# Nanobody variants against a DUF6876 domain-containing protein

Target, a DUF6876 domain-containing protein from Pseudomonadota: MDSSQLKHNMAQFTGTENYYRHVLSRMKYTDGVQFFAENAGGGAYWFLDIVGTELIEIQQSQPFISIKLRAQDNKADISATDGNDSPLYKRHIEFTDCPDGVWEFYLIDGIMLLTREY

Starting nanobody, numbered sequentially along its chain: QVQLQESGGGSVQAGGSLKLSCAASGRSSFLIDIGWFRQAPGQDREFVATINIPGDTDYADSVKGRFTISRDNAKNTGYLQMNSLKPEDTAVYYCAARVLTRNGRDKSLKYWGQGTQVTVSS

Here is the predicted structure of the unmutated complex.
Amino acid sequence: MDSSQLKHNMAQFTGTENYYRHVLSRMKYTDGVQFFAENAGGGAYWFLDIVGTELIEIQQSQPFISIKLRAQDNKADISATDGNDSPLYKRHIEFTDCPDGVWEFYLIDGIMLLTREY
Amino acid sequence: QVQLQESGGGSVQAGGSLKLSCAASGRSSFLIDIGWFRQAPGQDREFVATINIPGDTDYADSVKGRFTISRDNAKNTGYLQMNSLKPEDTAVYYCAARVLTRNGRDKSLKYWGQGTQVTVSS
């Protein structure tokens, strides 16, 4: 699924019917996040693994985390803030097939969701 | 069980200012949509203001330009700054919110605080 097609389909997720349990952590995630994980490139469960193992630990002191995955030219940068632009996390990904774009998520009380699914 | 707690109410002269706060006291309860409502004696409860997670706001016509709703997502707290207060603003002010809980179910539930009194004297 190319970048434009992925953006279009993700825009349809404005709420969630189900919550899924991350296999490596106590994190849960929404229908829209599952769609991203299954359809971004060859799959983006590696991204959920990072959020569920590294960012979930920050959640104890930060009830709200805003996450951006900035993918470009088969590379990506992950950044997270507390919602007031205070940086909490950064990580560079040297190789990814995630489609180009800025992919935006929240992590709230151990739940990963698309920014329009709240 | 989620509980909302208002604070910052009190008595002021007309033209004065007050700032109300709304916080959740329950564990694992993040405020998604925060609203302020008020009820004067003998009146129906009326909408005052609302704010969502990105910070989009809406106001009742009677308070536009005088009241400002805001939120601090890092503190899980909402605020209502009330300026240029008038005697007709006298009411019990209630915070209401939808919340995200550990189960993620919140779409149809709205939680209310117990209210805080605001009294504006001439």

All structures and binding changes described here are computed predictions, not measurements.

## Asn103Tyr

Asn103, in the binder's CDR3, only grazes target Lys28. If it becomes tyrosine, the complex is predicted to form less readily. No reliable binding pose emerges, and so faint an original contact does not explain the loss. The starting design remains the incumbent.

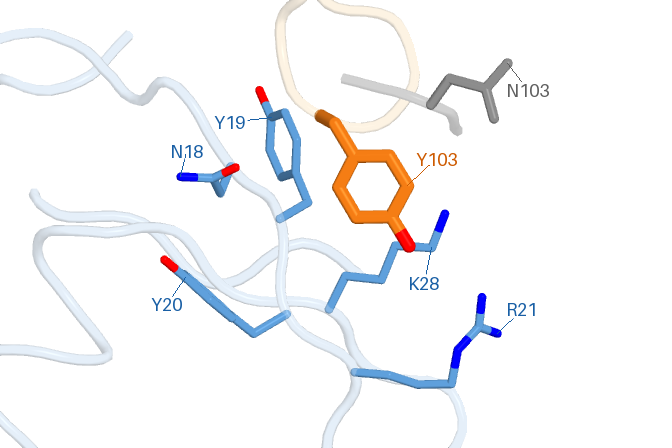
Asn103Tyr laid onto the earlier pose, with the old side chain gray, the new one orange, and target residues including Tyr19 and Lys28 blue. The close-ups each come from a single predicted structure, whose polar contacts are dashed; a bond that most other predictions lack is treated as absent in the text.

## Ile32Val/Gly104Leu

Ile32 in CDR1 rests against target Tyr118, while Gly104 in CDR3 hydrogen-bonds through its backbone to target Tyr19. Modeled together, Ile32Val/Gly104Leu appears to enhance binding greatly, and this variant becomes the incumbent.

Val32 keeps its packing, and Leu104 lies against target Asn18 and Tyr19 in place of the hydrogen bond. Binder Arg102 also no longer sits near the like-charged target Arg26. More buried surface and less repulsion may both help, but neither mutation can be credited alone.

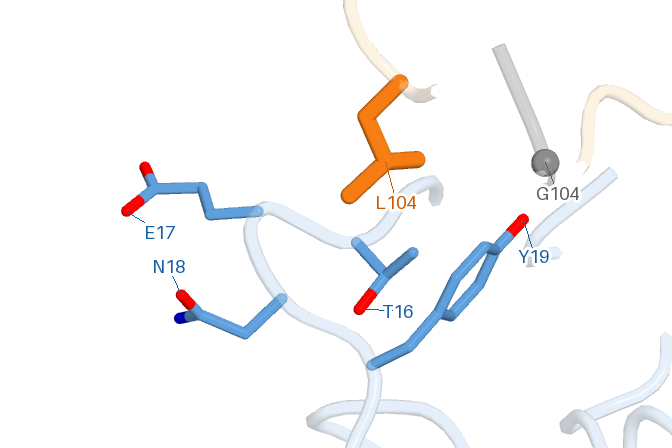
Gly104Leu beside target Thr16, Glu17, Asn18 and Tyr19, with the old binder laid onto the new pose.

## Ile53Met

Ile53 in CDR2 nestles among target Phe64, Tyr106 and Tyr118. The Ile53Met variant is predicted to associate far less readily than the incumbent. Methionine reaches target Ile108 but gives up Tyr106. Both side chains are hydrophobic, so this aromatic cluster probably selects for isoleucine's branched shape too.

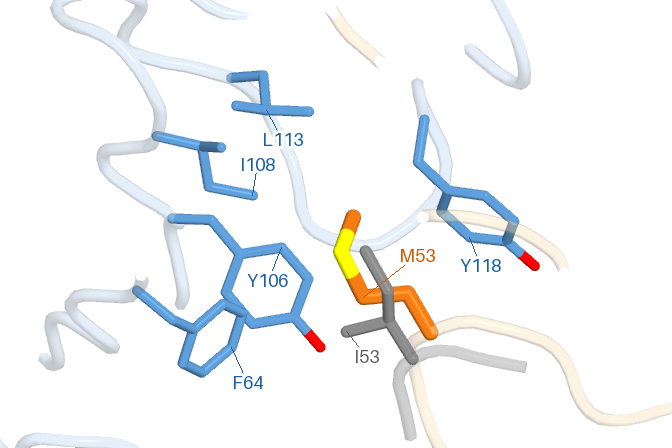
Ile53Met among target Phe64, Tyr106, Ile108, Leu113 and Tyr118.

## Ile53Thr/Arg98Met

Binder Ile53 occupies that same cluster, and Arg98 in CDR3 hydrogen-bonds to the backbone of target Tyr118. Swap in Ile53Thr/Arg98Met and the nanobody is expected to bind much more weakly, with no dependable pose. Threonine offers less nonpolar surface and methionine cannot donate arginine's hydrogen bond, so either could be responsible.

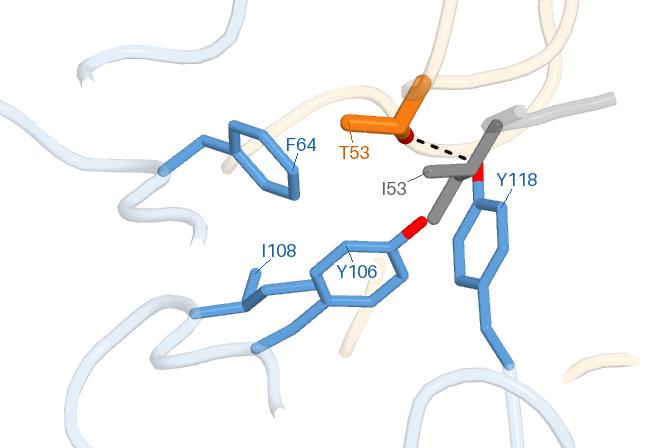
Ile53Thr with target Phe64, Tyr106, Ile108 and Tyr118.

## Phe30Ile/Asn52Asp

Phe30 in CDR1 lies against target Pro63, Phe64 and Ile108, while Asn52 in CDR2 touches and hydrogen-bonds to target Tyr118. With Phe30Ile/Asn52Asp, predicted affinity falls sharply. The binder's placement is uncertain, and the effects of losing a ring and adding a negative charge cannot be separated here.

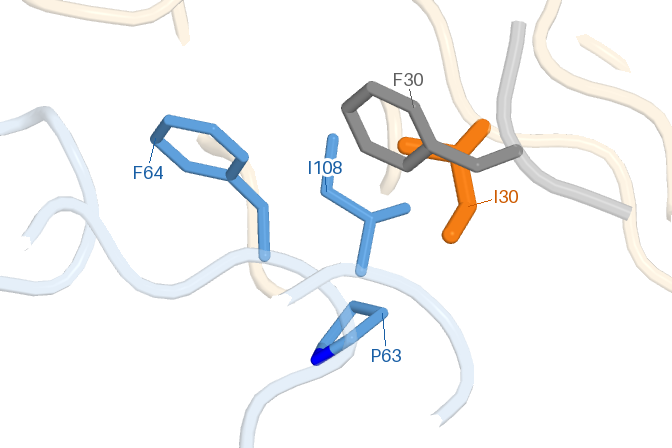
Phe30Ile with target Pro63, Phe64 and Ile108.

## Phe30Leu

This mutation changes only the binder ring covering target Pro63, Phe64 and Ile108. Against the target, the Phe30Leu form is predicted to perform far worse than the incumbent. No trustworthy pose shows why, but leucine is also nonpolar, which suggests that hydrophobicity alone is insufficient.

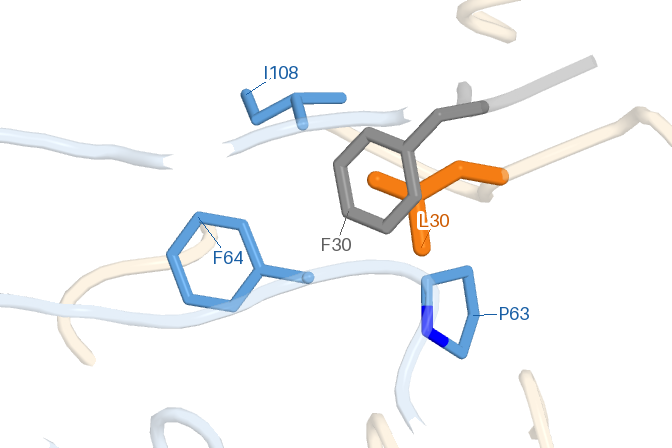
Phe30Leu with target Pro63, Phe64 and Ile108.

## Phe30Arg

Binder Phe30 packs entirely against nonpolar target residues. If it becomes arginine, the complex is expected to form far less readily. The new contacts are unresolved, though a flexible, charged side chain is probably costly to bury in this patch.

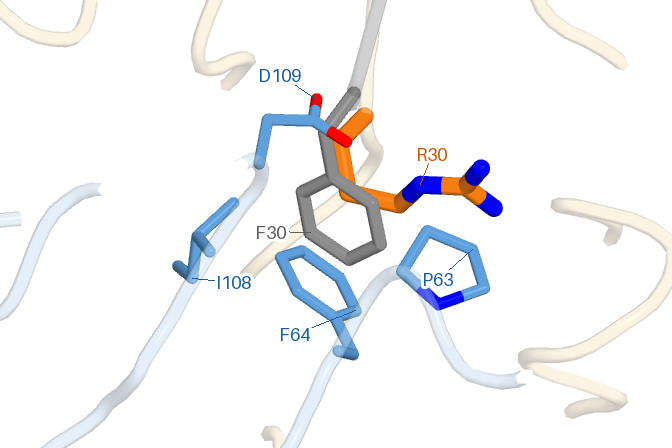
Phe30Arg with target Pro63, Phe64, Ile108 and Asp109.

## Arg98Thr

Binder Arg98 reaches the backbone of Tyr118, the last residue of the target chain. Here the modeled mutation is Arg98Thr, and it appears to impair binding. Threonine makes no consistent contact with the target, likely because it is too short to supply arginine's hydrogen bond.

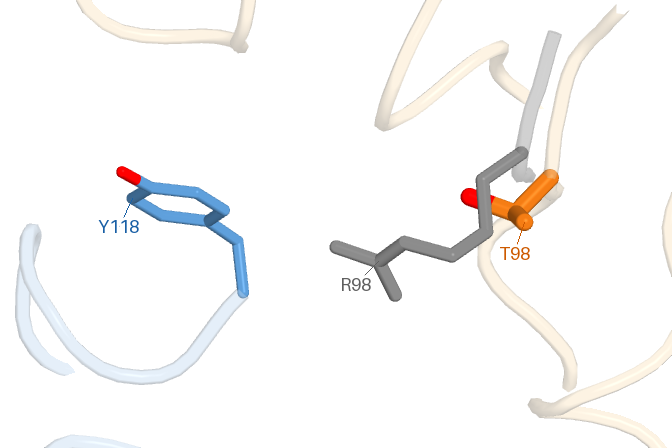
Arg98Thr with target Tyr118.

## Phe30Ile/Arg102Glu

Binder Phe30 covers the nonpolar patch, and Arg102 in CDR3 hydrogen-bonds to the backbone of target Asp109. The Phe30Ile/Arg102Glu variant is computed to associate far less readily than the incumbent.

Ile30 touches target Pro63 and Asp109 but loses Phe64 and Ile108, while Glu102 merely brushes target Tyr19. Binder Lys107 gains a hydrogen bond to the target's Tyr118 backbone, but framework Asp72 and Ala74 release target Asn84 and Asp82. The disturbance seems to spread beyond the two mutated sites.

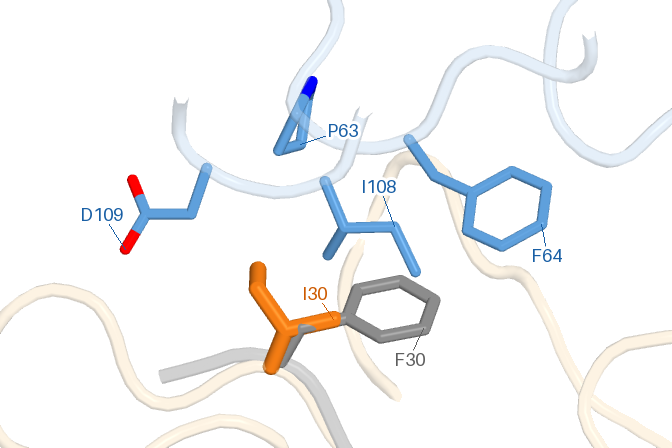
Phe30Ile in the double mutant, with target Pro63, Phe64, Ile108 and Asp109.

## Phe30Ile

Now isoleucine alone replaces the binder's ring at target Pro63, Phe64 and Ile108. With Phe30Ile, affinity is predicted to drop steeply, and the pose is unreliable. This mutation could therefore account for the losses in both double mutants containing it, although their other mutations need not be harmless.

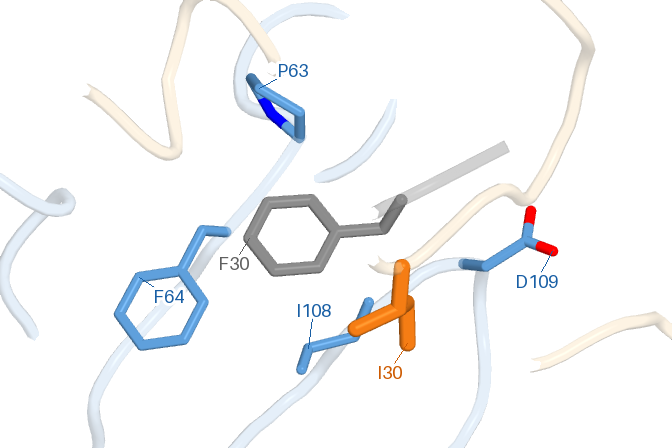
Phe30Ile laid onto the earlier pose, with target Pro63, Phe64, Ile108 and Asp109.

## Arg98Ile/Lys107Leu

In the incumbent's CDR3, Arg98 bonds to the backbone of target Tyr118, while Lys107 has no regular partner on the target. The Arg98Ile/Lys107Leu form performs far worse in the prediction and finds no convincing pose. Removing two positive hydrogen-bond donors may loosen the hold on the target's chain end, but each one's share is unknown.

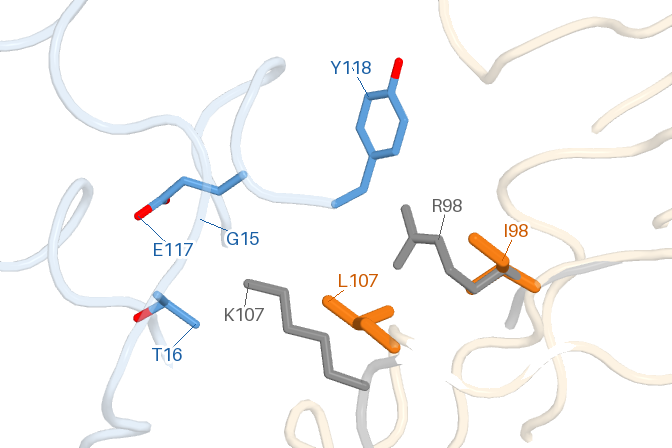
Arg98Ile/Lys107Leu laid onto the earlier pose, with target Gly15, Thr16, Glu117 and Tyr118.

## Phe30Trp

Binder Phe30 presents a single ring to target Pro63, Phe64 and Ile108. If tryptophan takes its place, the complex is predicted to form much less readily, without a well-defined pose. Since aliphatic, charged and larger aromatic replacements all lose, the patch seems to require phenylalanine's size as well as its flat face.

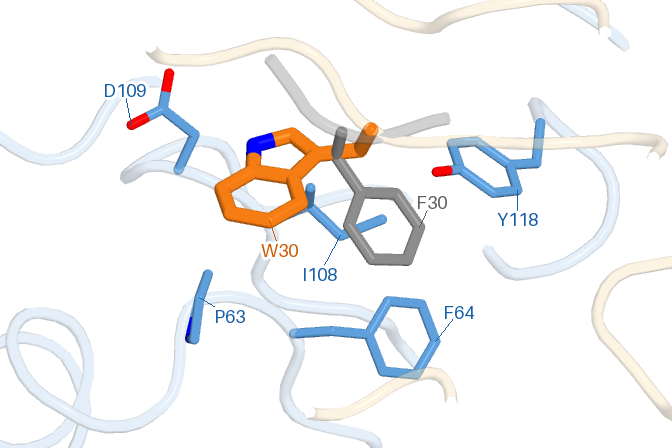
Phe30Trp with target Pro63, Phe64, Ile108, Asp109 and Tyr118.

## Thr101Ser

Thr101 in CDR3 hydrogen-bonds through its backbone to target Tyr19. When Thr101Ser is modeled, it appears to enhance binding, and it joins Ile32Val/Gly104Leu in the new incumbent.

Serine retains the backbone bond, and binder Lys107 gains a hydrogen bond to the backbone of target Tyr118. Removing threonine's methyl group may let the loop settle more favorably, which would make the benefit indirect.

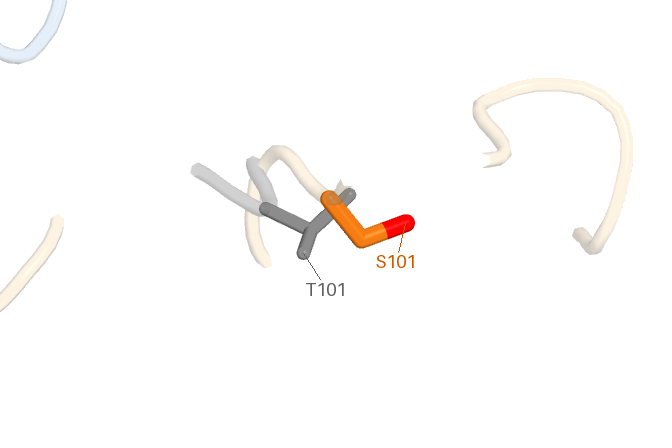
Thr101Ser, with no target residue close enough to be drawn.

## Asn52Arg

In this incumbent, binder Asn52 only skims target Tyr118. Swap in arginine and the nanobody ends up a weaker predicted binder.

Arg52 packs against that tyrosine and hydrogen-bonds to its backbone. Binder Ile53 adds a backbone bond to it too, and binder Asn73 engages target Gly83 and Asn84. However, binder Asn76 leaves target Pro63, and binder Leu100 leaves target Tyr118. The lost packing may outweigh the gains, but the contacts give no clear explanation.

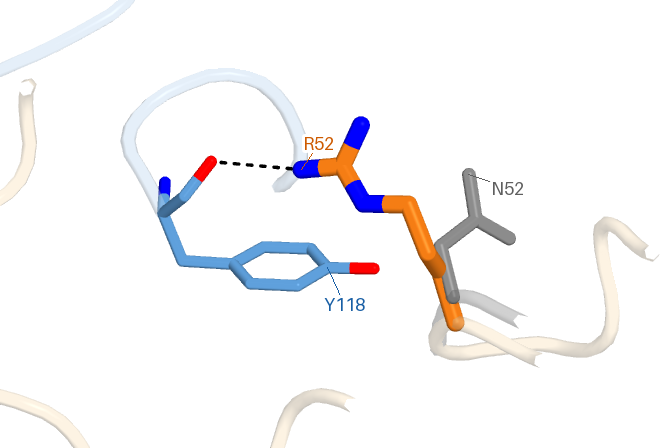
Asn52Arg with target Tyr118.

## Lys107Tyr

Binder Lys107 now donates a hydrogen bond to the backbone of target Tyr118. With Lys107Tyr, affinity is expected to decrease.

The pose shifts, with Tyr107 lying against target Tyr19 and Ile111 and hydrogen-bonding to target Lys28. Binder Arg102 gains bonds to target Arg26 and Asp109 but approaches the positive Lys28. Meanwhile, binder Phe30 and Ser101 lose their backbone bonds to target Asp109 and Tyr19, and binder Leu100 parts from target Tyr118. The new arrangement probably sacrifices better interactions than it creates.

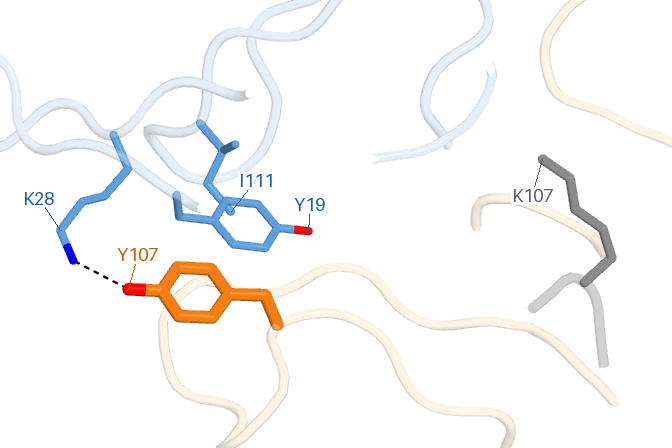
Lys107Tyr with target Tyr19, Lys28 and Ile111, the old binder laid onto the new pose.

## Ile53Lys

Binder Ile53 still sits among target Phe64, Tyr106 and Tyr118. The Ile53Lys form is predicted to perform far worse than the incumbent. Its contacts cannot be assigned with confidence, but a long, charged side chain likely suits neither the shape nor the chemistry of this cluster.

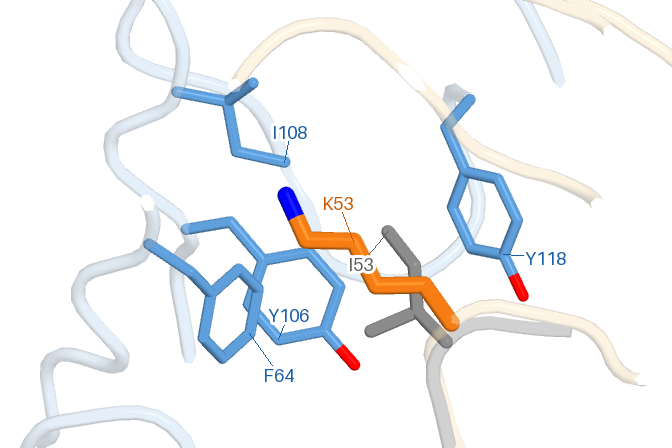
Ile53Lys laid onto the earlier pose, with target Phe64, Tyr106, Ile108 and Tyr118.

## Asn52Ser/Ser101Phe

Binder Asn52 lightly touches target Tyr118, and the backbone of binder Ser101 bonds to target Tyr19. If the nanobody takes on Asn52Ser/Ser101Phe, the complex is predicted to form far less readily.

Ser52 keeps the faint contact, Phe101 has no lasting one, and binder Asn76 loses target Pro63. Bulk at position 101 may distort the loop, consistent with serine outranking threonine, but Asn52Ser could also contribute.

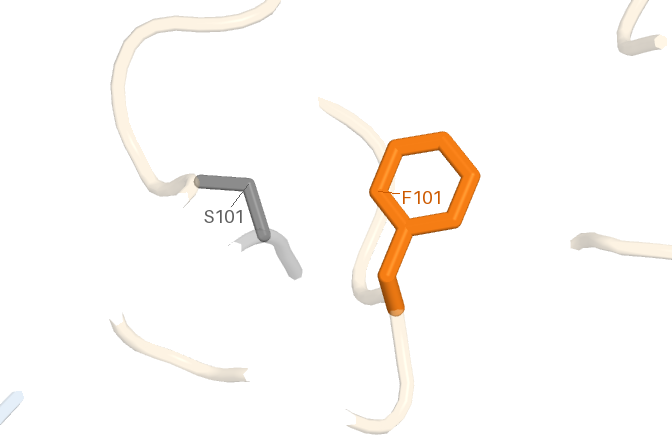
Ser101Phe, with the old binder laid onto the new pose and no target residue close enough to be drawn.

## Ile32Val/Thr101Ser/Gly104Leu and what the target favors

The best design overall carries these three mutations and is predicted to bind far better than the start, with a confidently modeled interface.

Final sequence: QVQLQESGGGSVQAGGSLKLSCAASGRSSFLVDIGWFRQAPGQDREFVATINIPGDTDYADSVKGRFTISRDNAKNTGYLQMNSLKPEDTAVYYCAARVLSRNLRDKSLKYWGQGTQVTVSS

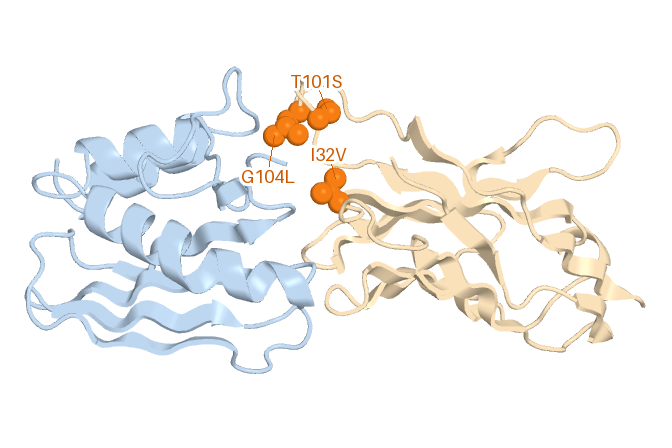
The whole final complex, with the target pale blue, the binder pale orange and the Ile32Val/Thr101Ser/Gly104Leu side chains as orange spheres.

The predictions favor a closely fitted hydrophobic core: binder Phe30 against target Pro63, Phe64 and Ile108, and binder Ile53 among target Phe64, Tyr106 and Tyr118. Binder Leu100 extends this core to target Ile111 and Leu113, binder Arg105 forms a salt bridge with target Glu17, and framework Asp72, Asn73, Ala74 and Asn76 contact nearby target loops, though no variant tests these supporting positions.

In CDR3, the predictions favor long, positive hydrogen-bond donors at 98 and 107 and a small serine at 101. They also favor binder Val32 and Leu104 as a pair, with the leucine finally resting on target Thr16.

They argue against changing the size, shape or polarity of binder Phe30 or Ile53, and against arginine at 52, tyrosine at 103 or 107, and probably bulk at 101. Preserving the existing fit appears to matter more than adding contacts that displace it.